# Nanobody design against a glutamine amidotransferase domain

The target is a bacterial glutamine amidotransferase domain-containing protein.

Target sequence: MNKHVLIFRHLECEGPGYLADYLDQAGIAHRLIRIDCGESAPEQLEPDVAGLVFMGGPMSVNDPLPWLNAELNLVRAAAKTGLPVLGHCLGGQIISKALGATIAPMGFREIGWHPVERCDNAAPSEWLGELPASFDAFHWHGEHFTLPTGAQHLLRSAACEHQAYALGNMLALQCHVEMTPALVHEWCRLYARELDAPTGSVQDAEAMTAGLDTKTAQLNRIADTLYGHWISRL

Starting nanobody, numbered sequentially along the chain: QWQLVESGGGLVQAGGSLRLSCTASGFDFILVMMGWYRQTAGNEREWVAFIFSPRYKLYADSVKGRFTISRDNAKNTVYLQMNSLKPEDTAVYYCAALPLRIGEGLHWGQGTPVTVSS

This is the structural model for those sequences.
Amino acid sequence: MNKHVLIFRHLECEGPGYLADYLDQAGIAHRLIRIDCGESAPEQLEPDVAGLVFMGGPMSVNDPLPWLNAELNLVRAAAKTGLPVLGHCLGGQIISKALGATIAPMGFREIGWHPVERCDNAAPSEWLGELPASFDAFHWHGEHFTLPTGAQHLLRSAACEHQAYALGNMLALQCHVEMTPALVHEWCRLYARELDAPTGSVQDAEAMTAGLDTKTAQLNRIADTLYGHWISRL
Amino acid sequence: QWQLVESGGGLVQAGGSLRLSCTASGFDFILVMMGWYRQTAGNEREWVAFIFSPRYKLYADSVKGRFTISRDNAKNTVYLQMNSLKPEDTAVYYCAALPLRIGEGLHWGQGTPVTVSS
């Protein structure tokens, strides 16, 4: 049976980015479900699905979105069977809501390149491997999630306590490790109005794109560790 | 401060038609999604139709084939053409819009009542 990963996209500009490159290089088949084009999440997990990935978007899981219940039900079904699930930003919030956590506004935005810190010192996680204690990740969010019961807290930032957790074969990220130079440029253009008043937690486009090839290369090495552990569970 | 203003509601006999409009104003950002919800007394708002960018449309099963959503981006206006109306379509219809701004979620209009008499 040919198995594949399902990737859920919620907005055209928030596609899988580096994750697609990583899966291709690893020889992992994947299929993009374009929710933003009216495609539907499957009603149930089929035997040829090896894992689920949920990408970001400007939506809130607290709104009555017509596709949301189907995605939540898929995460819940995956949790019962141990099927690997990966979420980025909104996708991390979808996983969290499915598992009974709370998603709420922060009252401000965290946007741009900001350090995240490991918080697994007492029980080092396989998920983080030999990653340094602190590293830069890419951020673009205004909501946060609480940790589901039983989750291991993996990462935090100064602006957001819950940047990543793992629960079983599920990895939920608030930050974006999937960024490419093209995606950072595109988001700076499309989301430009969010950058009009930079703060300590909100960078402007010039700061975000400075040294971008180096920043995204470093980010992709972080992603290699996280994605490598995730695909080992497929 | 931006807002959504609905119009076009009213009283109509079963089998009739109405056209709802909703105009977004007072902002300077892209609306990536616009749509309609409806609510009857004592119940939660239910989704009716969405339009993402100009050509991608989604409908609730209860309205497919009877309702048509459309959008005029130059006017920041979304329309709901409601044909073959039934008494069960009686509700307050709310406009919803999603700005291209992270973490705000849906913005709502004040609603426009629709009554379909048998």
């Amino acid at each position: 049976m040919n198995k594949h990963v399902l990737i859920f996209r919620h907005l055209e500009c928030e596609g899988p980015g580096y994750l697609a490159d990583y899966l291709d290089q690893a020889g992992i088949a994947h299929r993009l479900i374009r929710i933003d084009c009216g495609e539907s999440a499957p009603e149930q997990l089929e035997p040829d699905v090896a894992g689920l990935v949920f990408m970001g978007g400007p939506m809130s899981v607290n709104d009555p979105l017509p596709w949301l219940n189907a995605e939540l039900n898929l995460v819940r079904a995956a949790a019962k069977t141990g099927l690997p699930v990966l979420g980025h930003c909104l996708g991390g919030q979808i996983i969290s809501k499915a598992l009974g956590a709370t998603i709420a506004p922060m009252g401000f935005r965290e946007i741009g390149w900001h350090p995240v810190e490991r918080c697994d010192n007492a029980a080092p996680s396989e998920w983080l491997g030999e990653l340094p204690a602190s590293f830069d990740a890419f951020h673009w969010h205004g909501e946060h999630f609480t940790l589901p019961t039983g989750a291991q807290h993996l990462l935090r930032s100064a602006a957001c306590e819950h940047q990543a957790y793992a629960l079983g074969n599920m990895l939920a990220l608030q930050c974006h490790v999937e960024m490419t130079p093209a995606l950072v440029h595109e988001w700076c253009r499309l989301y430009a109005r969010e950058l009009d008043a930079p703060t300590g937690s909100v960078q402007d486009a010039e700061a975000m794109t400075a040294g971008l090839d180096t920043k995204t290369a470093q980010l992709n090495r972080i992603a290699d560790t996280l994605y490598g552990h995730w695909i080992s569970r497929l | 401060q931006w807002q959504l203003v609905e119009s076009g509601g009213g009283l109509v006999q079963a089998g009739g038609s109405l056209r709802l409009s909703c105009t977004a104003s007072g902002f300077d950002f892209i609306l990536v999604m616009m749509g309609w919800y409806r609510q009857t007394a004592g119940n939660e708002r239910e989704w009716v139709a969405f339009i993402f960018s100009p050509r991608y449309k989604l409908y609730a099963d209860s309205v497919k084939g009877r309702f048509t959503i459309s959008r005029d981006n130059a006017k920041n206006t979304v329309y709901l053409q409601m044909n073959s109306l039934k008494p069960e379509d009686t509700a307050v219809y709310y406009c919803a819009a999603l700005p291209l701004r992270i973490g705000e979620g849906l913005h709502w209009g004040q609603g426009t009542p629709v009554t379909v008499s048998s």

Every structure, gain, loss and neutral effect described here is computed rather than measured.

## CDR3, CDR1 and the target's helix

Round 1. Binder L100 touches target L190 and Y191, while binder I102 lies among target P58, W140, H141, Y191 and E194. Is the variant with L100→I and I102→N predicted to bind more poorly than the baseline, here the starting design?

Result: Yes, far more poorly, and the baseline stays. The variant cannot be placed reliably. Polar asparagine may suit these largely aromatic surroundings badly, though either change could be responsible.

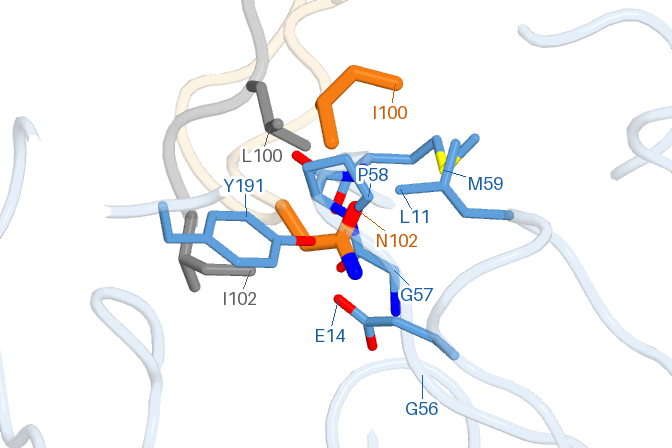
L100→I and I102→N overlaid on the earlier pose near target P58 and Y191, with old side chains gray, new ones orange and target residues blue. Here and below, any dashes link polar atoms that lie close in one sampled model; the text goes by what most predictions agree on, which may be fewer bonds.

Round 2. Neither F29 in the binder's CDR1 nor P54 in its CDR2 touches the target consistently. Do F29→S and P54→G make a stronger predicted binder?

Result: Yes, stronger, and both enter the baseline. S29 grazes target R193 and G54 makes no lasting contact, so the contacts hardly explain the gain.

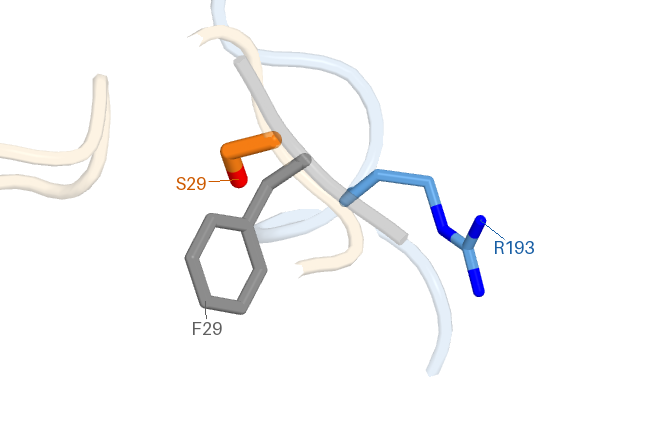
F29→S beside target R193.

## CDR2 and CDR3, around target D36 and P58

Round 3. Binder F52 rests against target D36 and W67, and binder L98 against target P58 and M59. Which way do F52→L and L98→P shift predicted affinity?

Result: Sharply downward, and the pair is dropped. L52 reaches only D36, P98 has no stable partner, and binder L100 leaves target L190 and Y191. Proline may distort the base of CDR3.

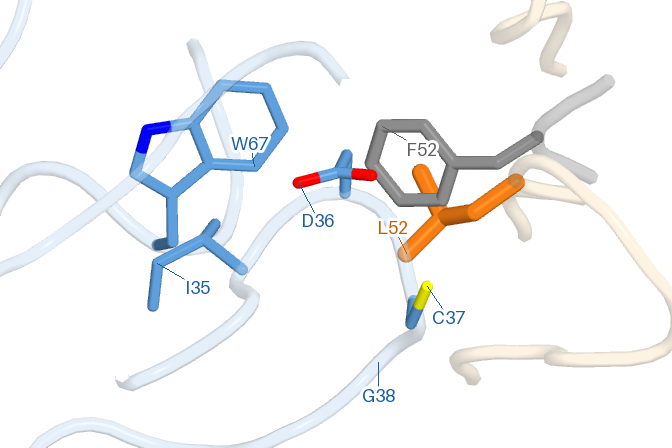
F52→L near target D36 and W67.

Round 4. Binder F52 still meets target D36 and W67, while its neighbour S53 has no regular contact. Is the variant with F52→L and S53→P a poorer predicted binder?

Result: No, a better one, and it becomes the baseline. L52 again touches only D36, but P53 now meets target L11 and D36, and binder L58 reaches target P66. Proline may stiffen CDR2 in a useful shape. Since F52→L appears in both rounds, L98→P probably caused the previous loss.

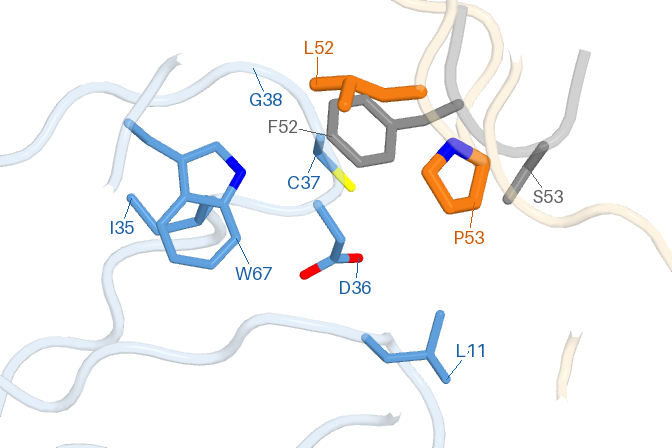
F52→L and S53→P near target L11, D36 and W67.

## CDR3 and CDR2, around target R109, W140 and D63

Round 5. Binder K57 makes no steady contact, and binder R101 sits near the similarly positive target R109. Do K57→L and R101→I give a stronger predicted binder?

Result: No, it is expected to bind about as well, and neither is kept. L57 remains unengaged and I101 touches target E194. Removing the charge repulsion apparently buys little.

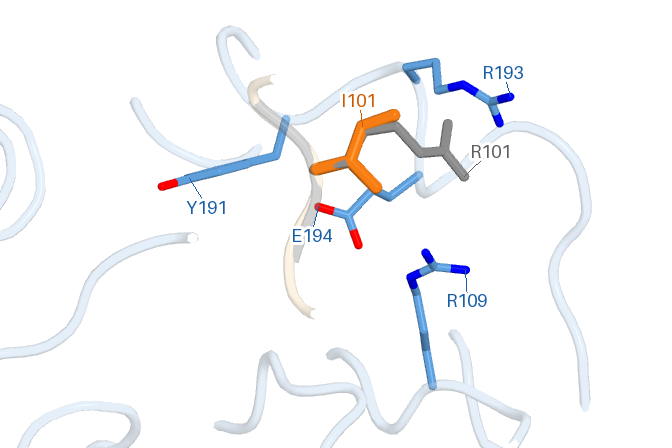
R101→I near target R109 and E194.

Round 6. Binder L52 touches target D36, and binder I102 occupies the pocket by target P58, W140, H141 and Y191. In which direction do L52→K and I102→W move modelled affinity?

Result: Steeply downward, leaving the baseline unchanged. No dependable bound arrangement emerges. Tryptophan may be too large for the pocket, although the lysine's effect cannot be separated.

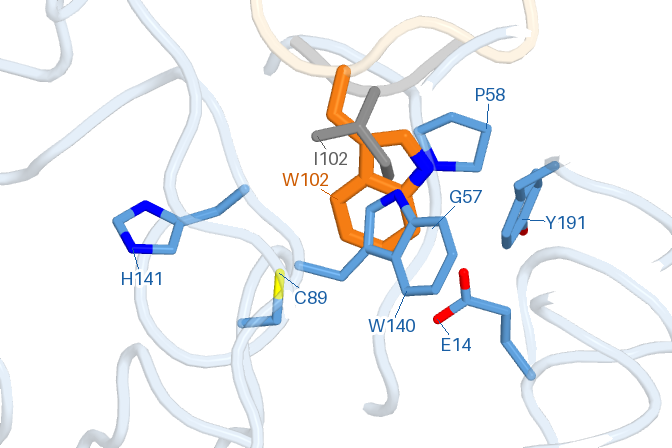
I102→W among target P58, W140, H141 and Y191.

Round 7. Binder G105 skims target P58, S60 and D63. Binder L106 touches target D63 and L65, with a backbone hydrogen bond to D63. Do G105→Y and L106→Y make a poorer predicted binder?

Result: Yes, much poorer, and both are discarded. The variant's placement is uncertain. Two bulky rings may crowd a stretch where the backbone runs close to the target.

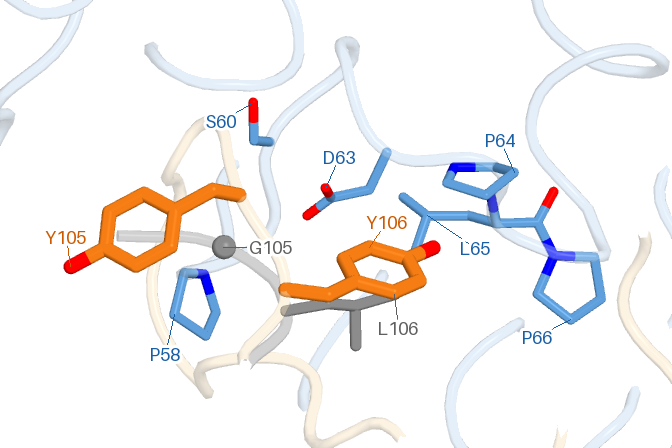
G105→Y and L106→Y overlaid on the earlier pose near target P58, S60 and D63.

Round 8. Binder F50 leans on target P66. Binder I102 fills its pocket and hydrogen-bonds through its backbone to target E194. Is the variant with F50→L and I102→V predicted to bind more strongly?

Result: Yes, and it becomes the baseline. L50 keeps P66, while V102 touches target W140 and H141 and makes backbone hydrogen bonds to both R109 and E194. Binder M33 meets target W67, and binder G54 forms a backbone-to-backbone hydrogen bond with target D36. The smaller nonpolar side chains may let the loops seat better, though neither can take sole credit.

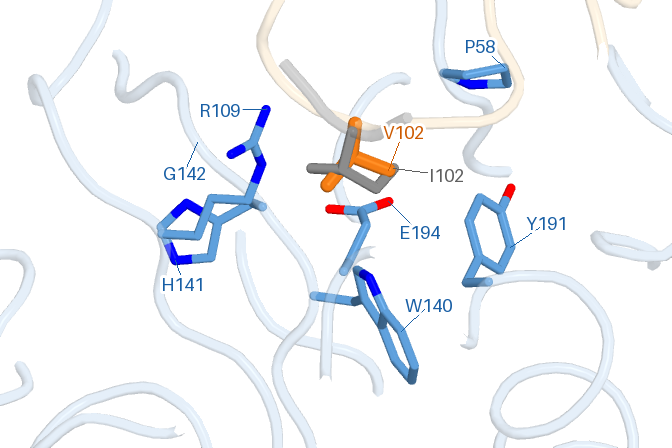
I102→V among target R109, W140, H141 and E194.

Round 9. Binder L100 lies against target L190 and Y191, and binder L106 holds target D63. Which way do L100→D and L106→G send predicted affinity?

Result: Far downward, so the baseline stands. The complex has no trustworthy pose. Aspartate probably fares badly on a hydrophobic patch, and glycine may loosen the loop.

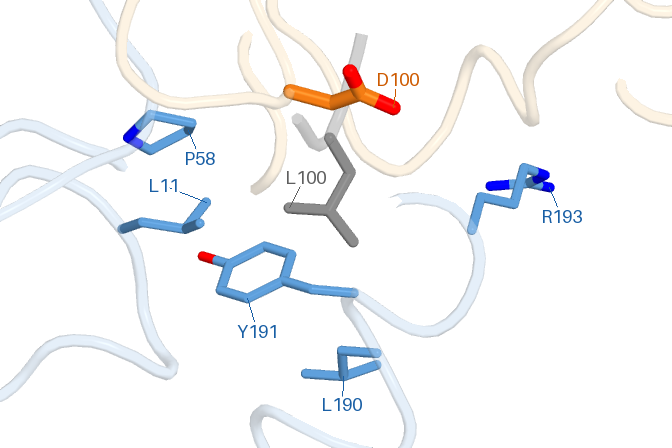
L100→D near target L190 and Y191.

## The surfaces facing target C37 and E194

Round 10. Binder L52 contacts target D36, and binder Y56 covers target C37 and G38. Is the variant with L52→Q and Y56→D a poorer predicted binder?

Result: Yes, by a wide margin, and it is set aside. Q52 hydrogen-bonds to the backbone of D36, but D56 brings a negative charge near that same aspartate. The pose shifts and binder P53 and G54 lose hold of D36, plausibly through repulsion.

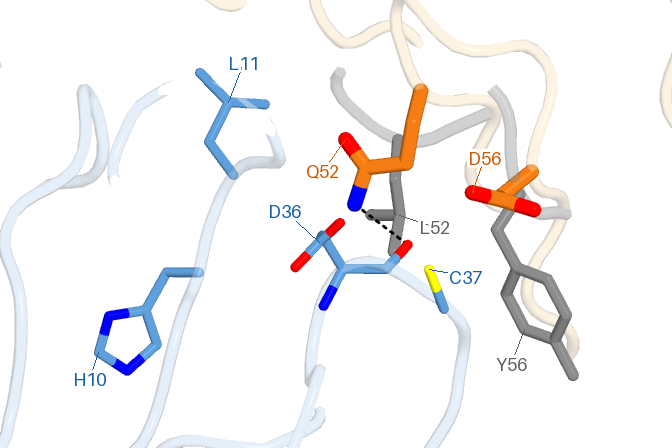
L52→Q and Y56→D near target D36 and C37, with the old binder overlaid on the new pose.

Round 11. Binder L31 has no consistent partner, while binder R101 touches target R109 and E194. Do L31→I and R101→I strengthen predicted binding?

Result: No, it stays about level, and the baseline is retained. I31 remains free, I101 keeps E194, and binder L100 adds target P58. The arginine again looks dispensable.

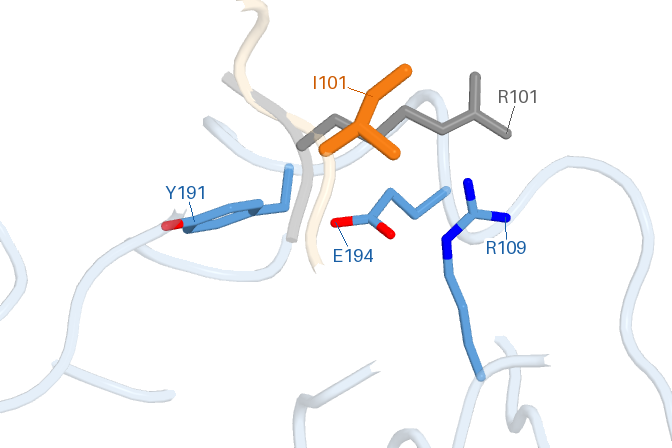
R101→I beside target R109, Y191 and E194.

Round 12. Binder Y56 spans target C37 and G38, and binder R101 meets target R109 and E194. In which direction do Y56→P and R101→L shift computed affinity?

Result: Neither; it is about unchanged, and the pair is not adopted. P56 retains C37 and L101 retains E194, suggesting that neither the aromatic ring nor the charge is essential.

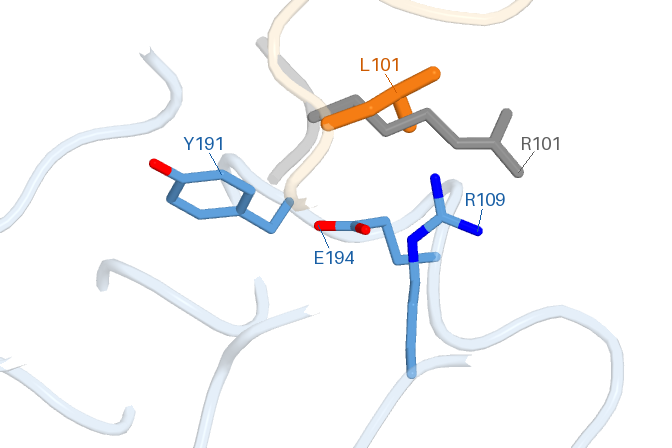
R101→L near target R109 and E194.

Round 13. Binder L52 sits on target D36, with binder R101 still against target R109 and E194. Do L52→V and R101→K yield a poorer predicted binder?

Result: Yes, far poorer, and neither is carried forward. K101 stays near R109 and gains a backbone hydrogen bond to E194. V52 only brushes D36, which binder P53 and G54 both lose. Since position 101 tolerated other residues, the short, branched valine is the likelier cause.

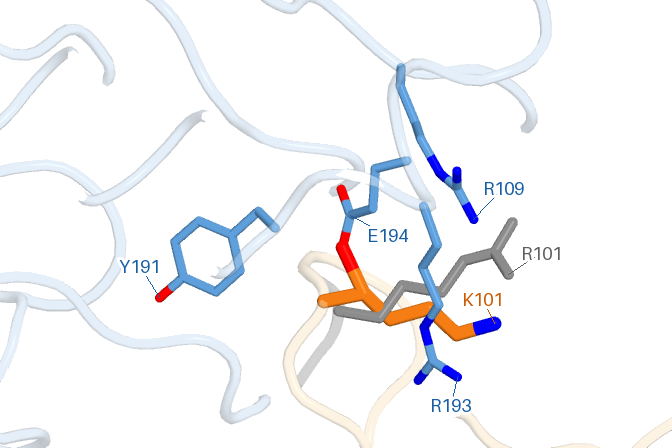
R101→K near target R109 and E194.

## The CDR2 turn and the hydrophobic contacts

Round 14. Binder G54 bonds to the backbone of target D36, and binder L100 touches target L190 and Y191. Is the variant with G54→E and L100→T a stronger predicted binder?

Result: No, a weaker one, and the baseline holds. E54 hydrogen-bonds to the backbone of target E12 but lies near the negative charges of E12 and D36. T100 trades its hydrophobic partners for target E194. Repulsion and lost nonpolar contact could both contribute.

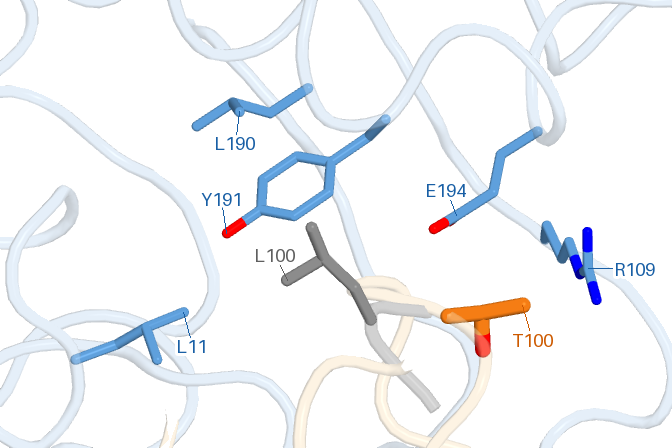
L100→T near target L190, Y191 and E194.

Round 15. Binder L50 touches target P66, and binder G54 pairs with the backbone of target D36. Which way do L50→F and G54→N move expected affinity?

Result: Strongly downward, and both are dropped. F50 keeps P66, but N54 loses the backbone bond and merely grazes target E12, D36 and C37. The turn may need glycine's flexibility, and restoring phenylalanine may undo part of round 8.

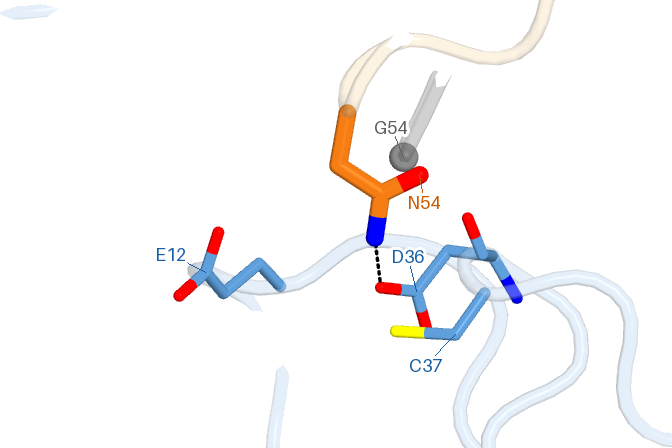
G54→N near target E12, D36 and C37.

Round 16. Binder L50 rests on target P66, and binder V102 on target W140 and H141. Are L50→I and V102→L predicted to make a poorer binder?

Result: Yes, poorer, so the baseline remains. I50 keeps P66. L102 keeps its backbone bonds and reaches target G57, P58 and Y191 but leaves H141, while binder M33 loses target W67. Wider contact at position 102 may come at the cost of fit elsewhere.

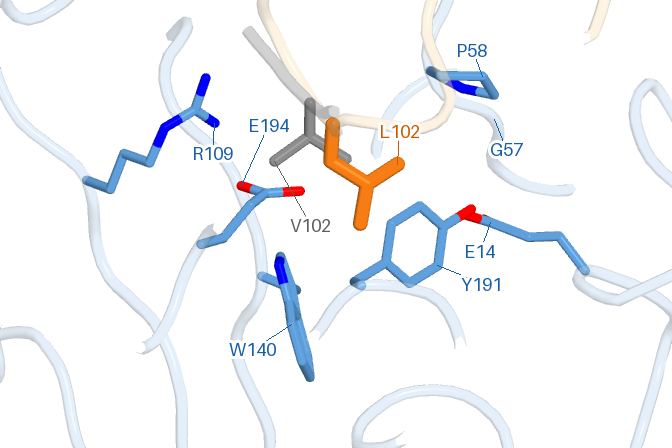
V102→L among target G57, P58, W140 and Y191.

Round 17. Binder M33 touches target W67, and binder R101 touches target R109 and E194. Do M33→W and R101→E give a stronger predicted binder?

Result: No, a weaker one, which is not kept. W33 meets target L65 instead, and E101 touches E194 without forming a salt bridge to R109. Binder G54 and L98 lose target D36 and P58 respectively, perhaps because tryptophan pushes the loops aside.

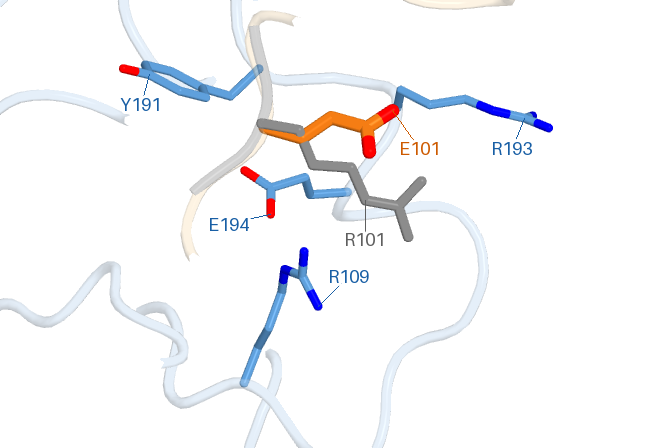
R101→E near target R109 and E194.

## The whole interface

The best design comes from round 8 and carries F29→S, F50→L, F52→L, S53→P, P54→G and I102→V. It is predicted to bind far better than the start, with a confidently modelled interface.

Final sequence: QWQLVESGGGLVQAGGSLRLSCTASGFDSILVMMGWYRQTAGNEREWVALILPGRYKLYADSVKGRFTISRDNAKNTVYLQMNSLKPEDTAVYYCAALPLRVGEGLHWGQGTPVTVSS

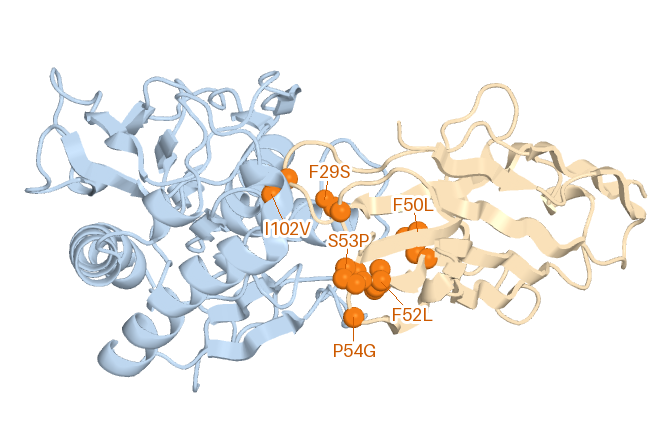
The final complex, with the target pale blue, the binder pale orange and side chains that differ from the start as orange spheres.

What does this target want from a binder? In CDR3, the predictions favor modest hydrophobic side chains: L98 on target P58 and M59, L100 on target L190 and Y191, and V102 on target W140 and H141. The binder's backbone bonds to target R109, E194 and D63, and binder E104 forms a salt bridge with R109. Position 101 accepts arginine, isoleucine or leucine.

In CDR2, they favor L50 on target P66, with L52, P53 and G54 fitted around target D36. Binder M33 meets target W67, and the untested framework residues Y37, W47 and W108 cover target P64 and P66.

Because changes came in pairs, individual preferences are inferences. The predictions argue against acidic residues near target D36, polar ones at binder positions 100 and 102, proline at 98, valine at 52, and large rings at 33, 102, 105 and 106.